# Mutating a minibinder against 26S protease regulatory subunit 6A

The binder covered a mostly helical surface on 26S protease regulatory subunit 6A from Trichinella pseudospiralis, where nonpolar side chains lay among charged residues and adjoining loops. All structures and binding changes described here were predicted by a computational model, and none was measured.

Target sequence, possibly a single domain of the protein: MQILKNVPNINFEELARCADDFNGAQCKAVVTEAGMIALRENKVQIAHEHFVAAILEIQADKKINSFLYA

Starting minibinder, 78 residues: PPPSSSSRVLRELAEFARKFQAKAPYLLELVKKLSEKEQEEWVRRIRKFLRENPDASFDEILDELVKVAKELIAAQPQ

Structure prediction before any mutation:
Amino acid sequence: MQILKNVPNINFEELARCADDFNGAQCKAVVTEAGMIALRENKVQIAHEHFVAAILEIQADKKINSFLYA
Amino acid sequence: PPPSSSSRVLRELAEFARKFQAKAPYLLELVKKLSEKEQEEWVRRIRKFLRENPDASFDEILDELVKVAKELIAAQPQ
């Protein structure tokens, strides 16, 4: 069974941008965060909206750290 | 120019999603036992693990997801 076919709203263009904008550890963090979001929503599959939410969380965390230091 | 997005990174993400999906029913059973505050702590501990272990494999990350959830369940008052 192909997992990518089972996540119907995944925008692979956005995932590719994740690889360009984030290092490997950050990409792992995005996918892990998406999984945690899905589980807290009582879902067993990671949907596109979970990936989007995860990317926004990681980006916001980077901005918060920079803001708090300044 | 920065490294372009590659099929290798997408394959790694797909591999994680596949491995996650295999464990997801069990993880969900654990997460459902956690309160909202415990789920927030679960997320915080996992984020800390990822920062401290940037080279962790997907298998190690999935094992940590299970481990921390179990620790929080075990710490619940009787």

At the start, the binder's first helix ran across target L15, V31, L39 and V44. Its second helix covered target M36 and made polar contacts with target E33 and R40, while its third rested against target K28 and T32. Each candidate was made from the best design so far, called the reference, and compared with it.

## K19E and F20Y

K19E with F20Y moved predicted binding in no clear direction. Binder position 19 had no lasting target contact with either charge. Binder F20 had rested against target G35, L39 and I46; tyrosine kept I46, met V44 and hydrogen-bonded to its backbone. The new bond may only have made up for the altered packing, and the starting design remained the reference.

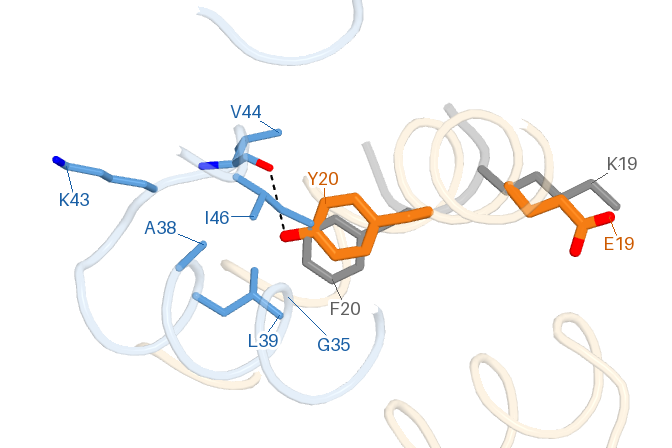
F20Y and K19E with target G35, L39, V44 and I46, showing old side chains in gray, new ones in orange and target residues in blue. These views use one predicted model apiece and draw its polar contacts as dashes; the description keeps to bonds found in a majority of the models.

## E36Q and F58Y

The computed effect of E36Q with F58Y was neutral. Binder residue 36 only grazed target R40 in either form. Tyrosine at 58 preserved the ring's contact with target K28 and added V31, while elsewhere binder L65 lost target T32. These conservative mutations were not kept.

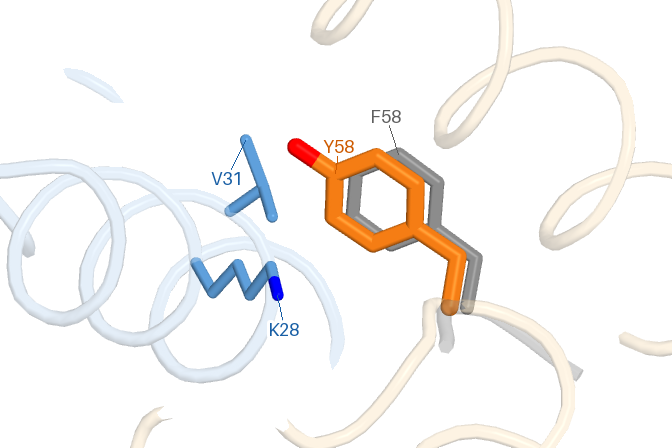
F58Y with target K28 and V31.

## S5P and L13M

The S5P and L13M candidate was expected to bind about as tightly as the reference. Serine and proline at binder position 5 both just brushed target D20. Methionine at 13 retained target V31 but exchanged L15 for F51, plausibly an even trade of nonpolar partners. The reference stayed the same.

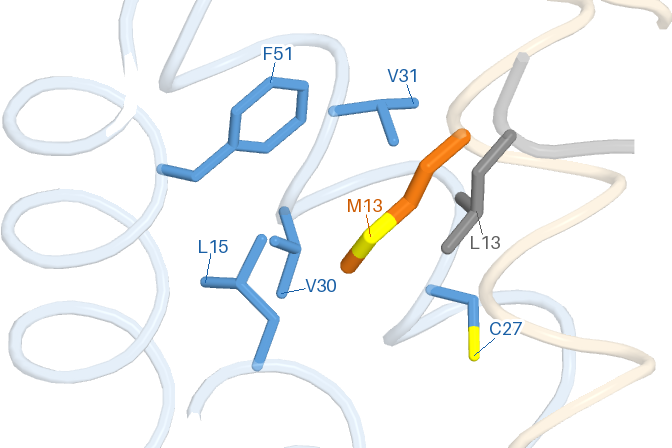
L13M with target L15, V31 and F51.

## A14N and L27V

A14N with L27V seemed to do nothing to modelled binding. Binder residue 14 shifted from target L4 to I3, and the shorter valine at 27 still reached target L39. Both positions appeared to allow some variation, but neither mutation was carried forward.

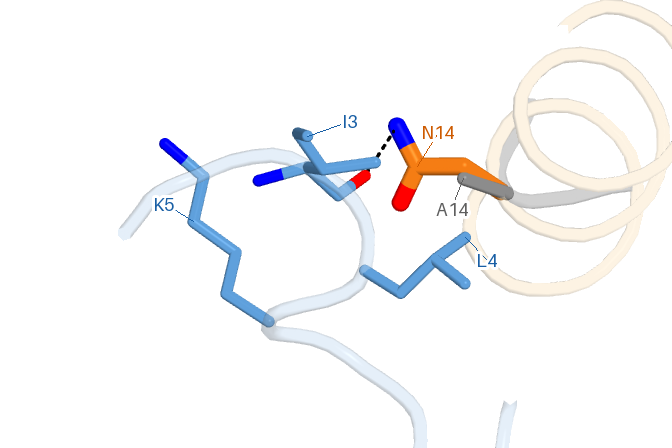
A14N with target I3, L4 and K5.

## V43M

With V43M in place, predicted binding was about the same as for the reference. The longer side chain stayed on target M36 and extended to R40, while binder A14 and R18 lost their contacts near the target's amino terminus. The added reach brought no net benefit, so valine stayed.

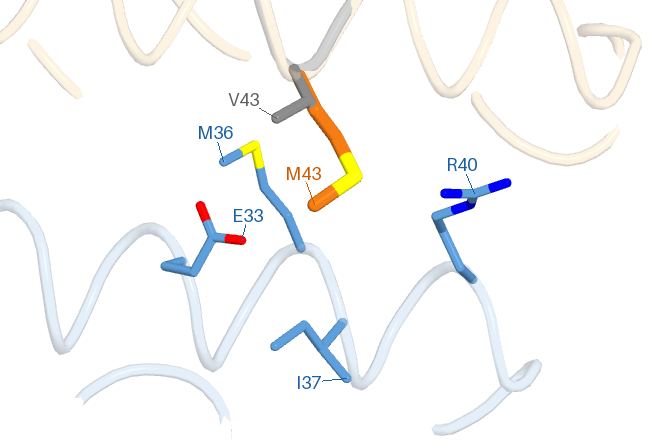
V43M with target E33, M36, I37 and R40.

## F20R and P25V

Once F20R and P25V were in the sequence, predicted affinity was far lower. Binder F20 had lain against target G35, L39 and I46, whereas P25 had only skimmed target V44. The mutant could not be placed reliably on the target, so its contacts were unknown. Putting a charge on a nonpolar patch was a likely cause, although replacing proline could also have altered the binder's shape. The pair was discarded.

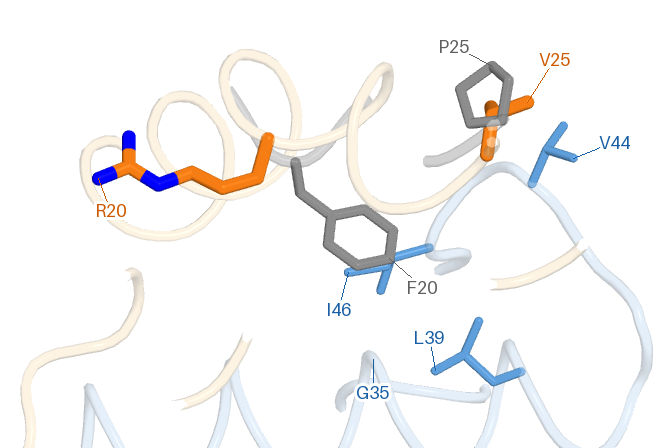
F20R and P25V with target G35, L39, V44 and I46.

## F16L

F16L moved predicted binding upward. Phenylalanine had contacted target V31 and T32, whereas leucine sat against C27, K28 and V31. Other parts of the first helix engaged as well: binder E12 reached target C27, binder L13 reached target V30, and binder Q21 hydrogen-bonded to the backbone of target I46. Contacts with target I3 and L4 were lost.

Removing the bulky ring may have let the helix settle more snugly along the target. This candidate became the reference.

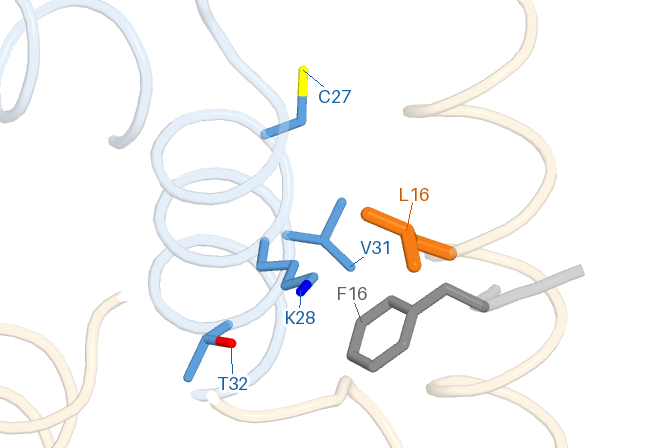
F16L with target C27, K28, V31 and T32.

## S6L

S6L had no appreciable effect on computed binding. Binder S6 had hydrogen-bonded to target D20, and leucine instead leaned on target A16 and R17. Neighbouring binder S5 picked up a hydrogen bond to the backbone of target D20, which may have helped offset the loss. The mutation was not kept.

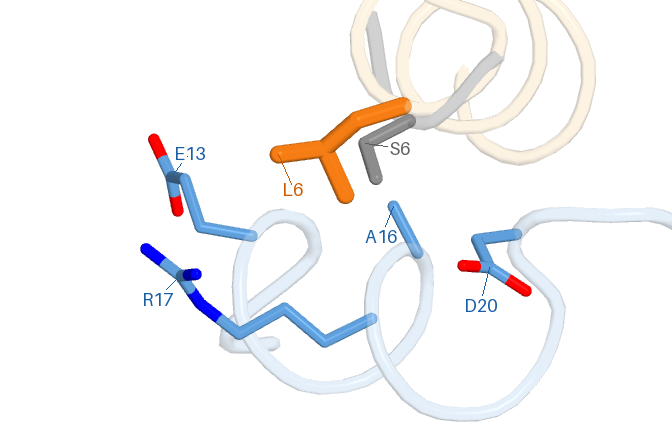
S6L with target A16, R17 and D20.

## V9A and L16N

The V9A and L16N candidate was predicted to hold the target about as tightly as the reference. Binder residue 9 moved from target A19 to A16. Asparagine at binder position 16 kept target V31 but gave up C27 and K28, while binder Q21 gained a hydrogen bond to the backbone of target V44.

Tolerance of a polar residue suggested that modest size mattered more at position 16 than nonpolar character, though V9A complicated that reading. The reference retained V9 and L16.

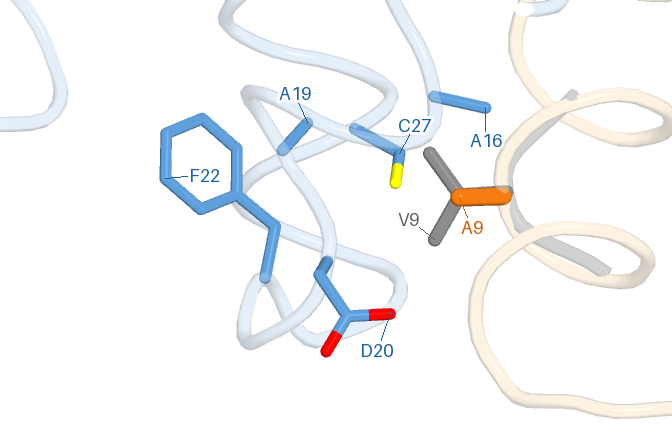
V9A with target A16, A19 and C27.

## S6L and Q21A

S6L with Q21A appeared to make little difference to predicted binding. Leucine at 6 again traded hydrogen bonds to target D20 for contact with target A16. Alanine at 21 lost the glutamine's packing against target Q45 and I46 and its bond to the I46 backbone. Since S6L alone had been neutral too, the glutamine's contacts seemed dispensable. Neither mutation was adopted.

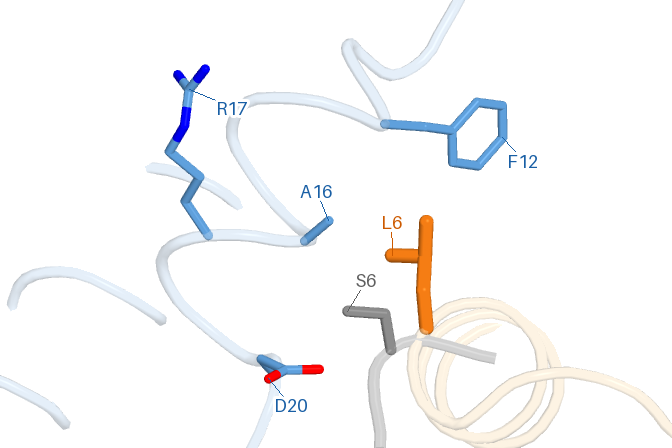
S6L with target F12, A16, R17 and D20.

## L10A and E36K

With L10A and E36K in place, modelled binding was stronger than for the reference. Alanine at 10 kept contact with target F12 and added E13. Binder L13, A14 and A17 also closed onto target F12, although binder S6 lost a hydrogen bond to target D20. Residue 36 remained at the fringe of target R40 despite its reversed charge.

The contacts suggested that trimming the leucine made room for the helix to gather around the target's aromatic ring. Neither mutation was tried alone, however, so the gain belonged to the pair. Both joined F16L in the new reference.

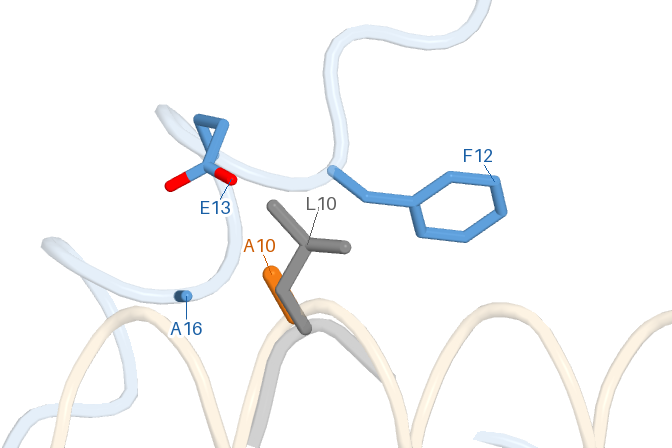
L10A with target F12, E13 and A16.

## A24L

A24L left predicted binding roughly level. Alanine had touched target V44, and leucine spread to L39, Q45 and I46 as well. Binder L28 lost its own contact with target V44, so the larger residue may partly have taken over a neighbour's role. Alanine was retained.

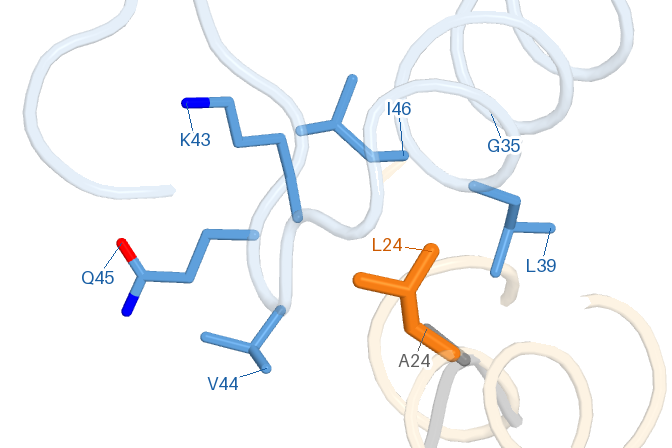
A24L with target L39, V44, Q45 and I46.

## I46G

The binder mutation I46G was computed to be neutral. Glycine gave up the isoleucine's contact with target M36. Binder V31 also lost target L39 and binder L65 lost target T32, while binder W42 gained target L39. The contacts did not explain why so large a truncation, to a residue that usually destabilizes helices, cost so little. It was not carried forward.

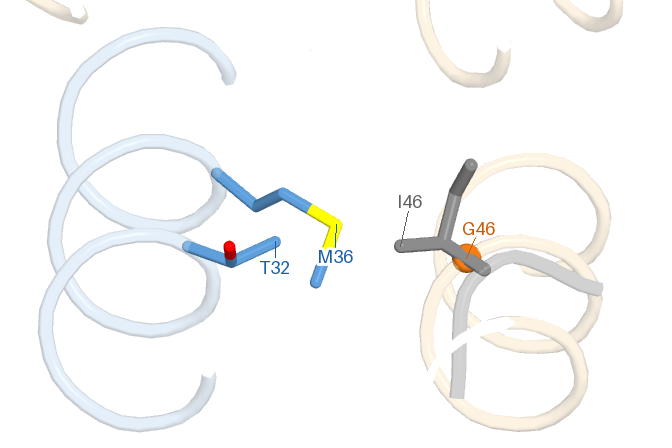
Binder I46G with target T32 and M36.

## F20D and Q21L

The F20D and Q21L candidate was expected to bind more weakly than the reference. Aspartate made only glancing contact with target V31, G35 and I46 and no longer reached L39. Leucine at 21 could not form the glutamine's hydrogen bonds to the backbone of target V44 and I46.

Because Q21A had been tolerated earlier, the likelier cause was the exchange of an aromatic ring for a short, charged side chain on a nonpolar surface. A cost from Q21L could not be excluded, and both were dropped.

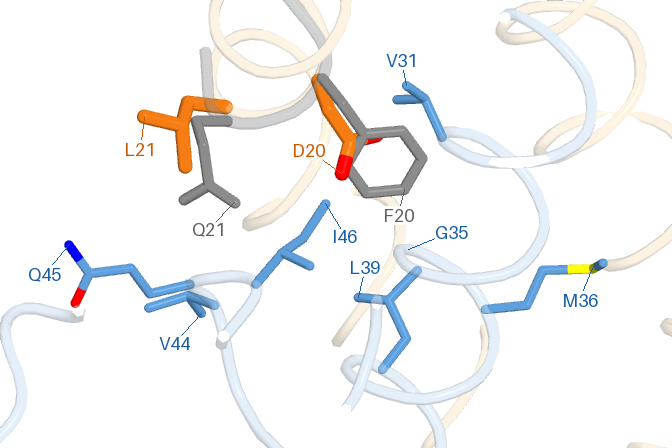
F20D and Q21L with target G35, L39, V44, Q45 and I46.

## E12A

E12A seemed neither to help nor to hurt predicted binding. Alanine still touched target C27, suggesting that this contact did not need the carboxylate. Binder R8 lost its hydrogen bond to the backbone of target F22, and binder A17 lost target F51. The reference was unchanged.

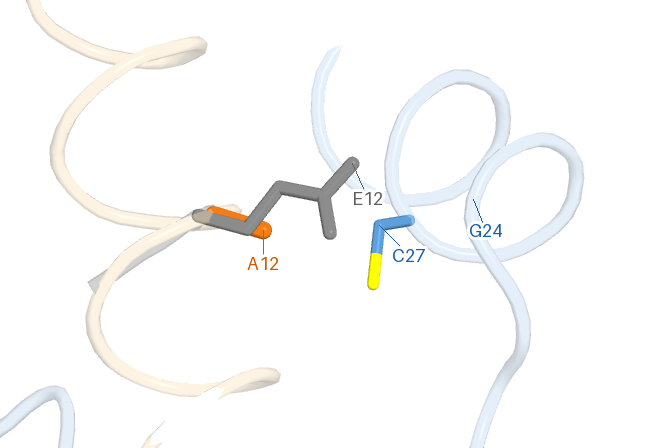
E12A with target G24 and C27.

## K32Q and E40D

Once K32Q and E40D were introduced, computed affinity was essentially unchanged. Binder residue 32 stayed on the margin of target N42. Aspartate at 40 formed a salt bridge with target R40, which the glutamate had hardly reached. Competition from water often limits the value of such pairs and may have done so here. Neither mutation was kept.

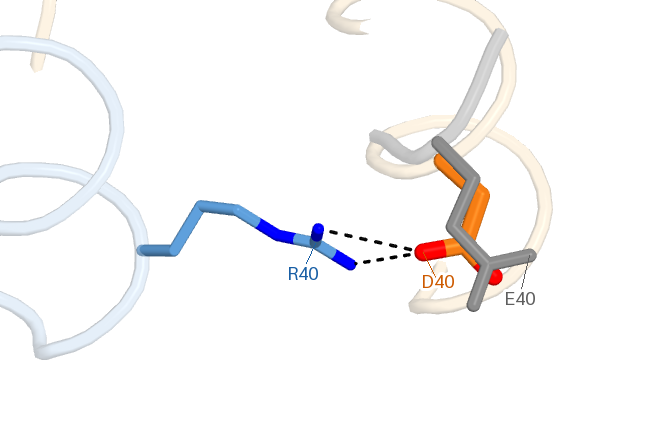
E40D with target R40.

## Final design: L10A, F16L and E36K

The best design carried L10A, F16L and E36K. Its predicted binding was far better than that of the starting design, and its interface was modelled with confidence.

Final sequence: PPPSSSSRVARELAELARKFQAKAPYLLELVKKLSKKEQEEWVRRIRKFLRENPDASFDEILDELVKVAKELIAAQPQ

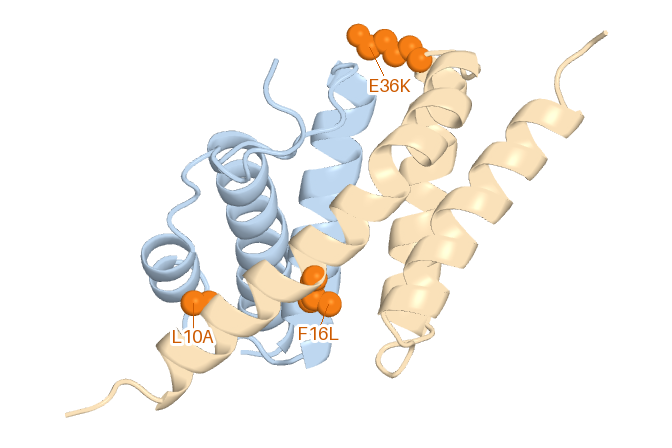
The whole final complex, with the target in pale blue, the binder in pale orange and the side chains that differ from the start as orange spheres.

## What the predictions favored

The predictions favored a first helix fitted closely along the target's nonpolar surface. The clearest preference was for an aromatic residue at binder position 20, facing target G35, L39 and I46. Tyrosine was tolerated there, whereas both candidates with a charge fared worse, though each carried a second mutation.

Earlier in that helix, less bulk appeared useful. Leucine was preferred to phenylalanine at position 16, against target C27, K28 and V31. Alanine at 10, introduced together with lysine at 36, accompanied a closer fit of binder L13, A14 and A17 around target F12.

The rest of the final interface was largely nonpolar. Binder L27, L28 and V31 covered target L39; binder W42, V43, I46 and L65 surrounded target M36; and binder F58 and I61 lay against target K28. Binder Q39 hydrogen-bonded to target R40, and binder R47 paired with target E33 and E57. Most of these positions were never varied, so their individual importance remained unknown.

The choices to avoid were a charge at 20, a bulky ring at 16 and possibly a large residue at 10. Larger side chains at 24 and 43 and an added salt bridge at 40 brought no predicted gain. Overall, the predictions favored keeping the aromatic anchor and reducing bulk where the first helix met the target.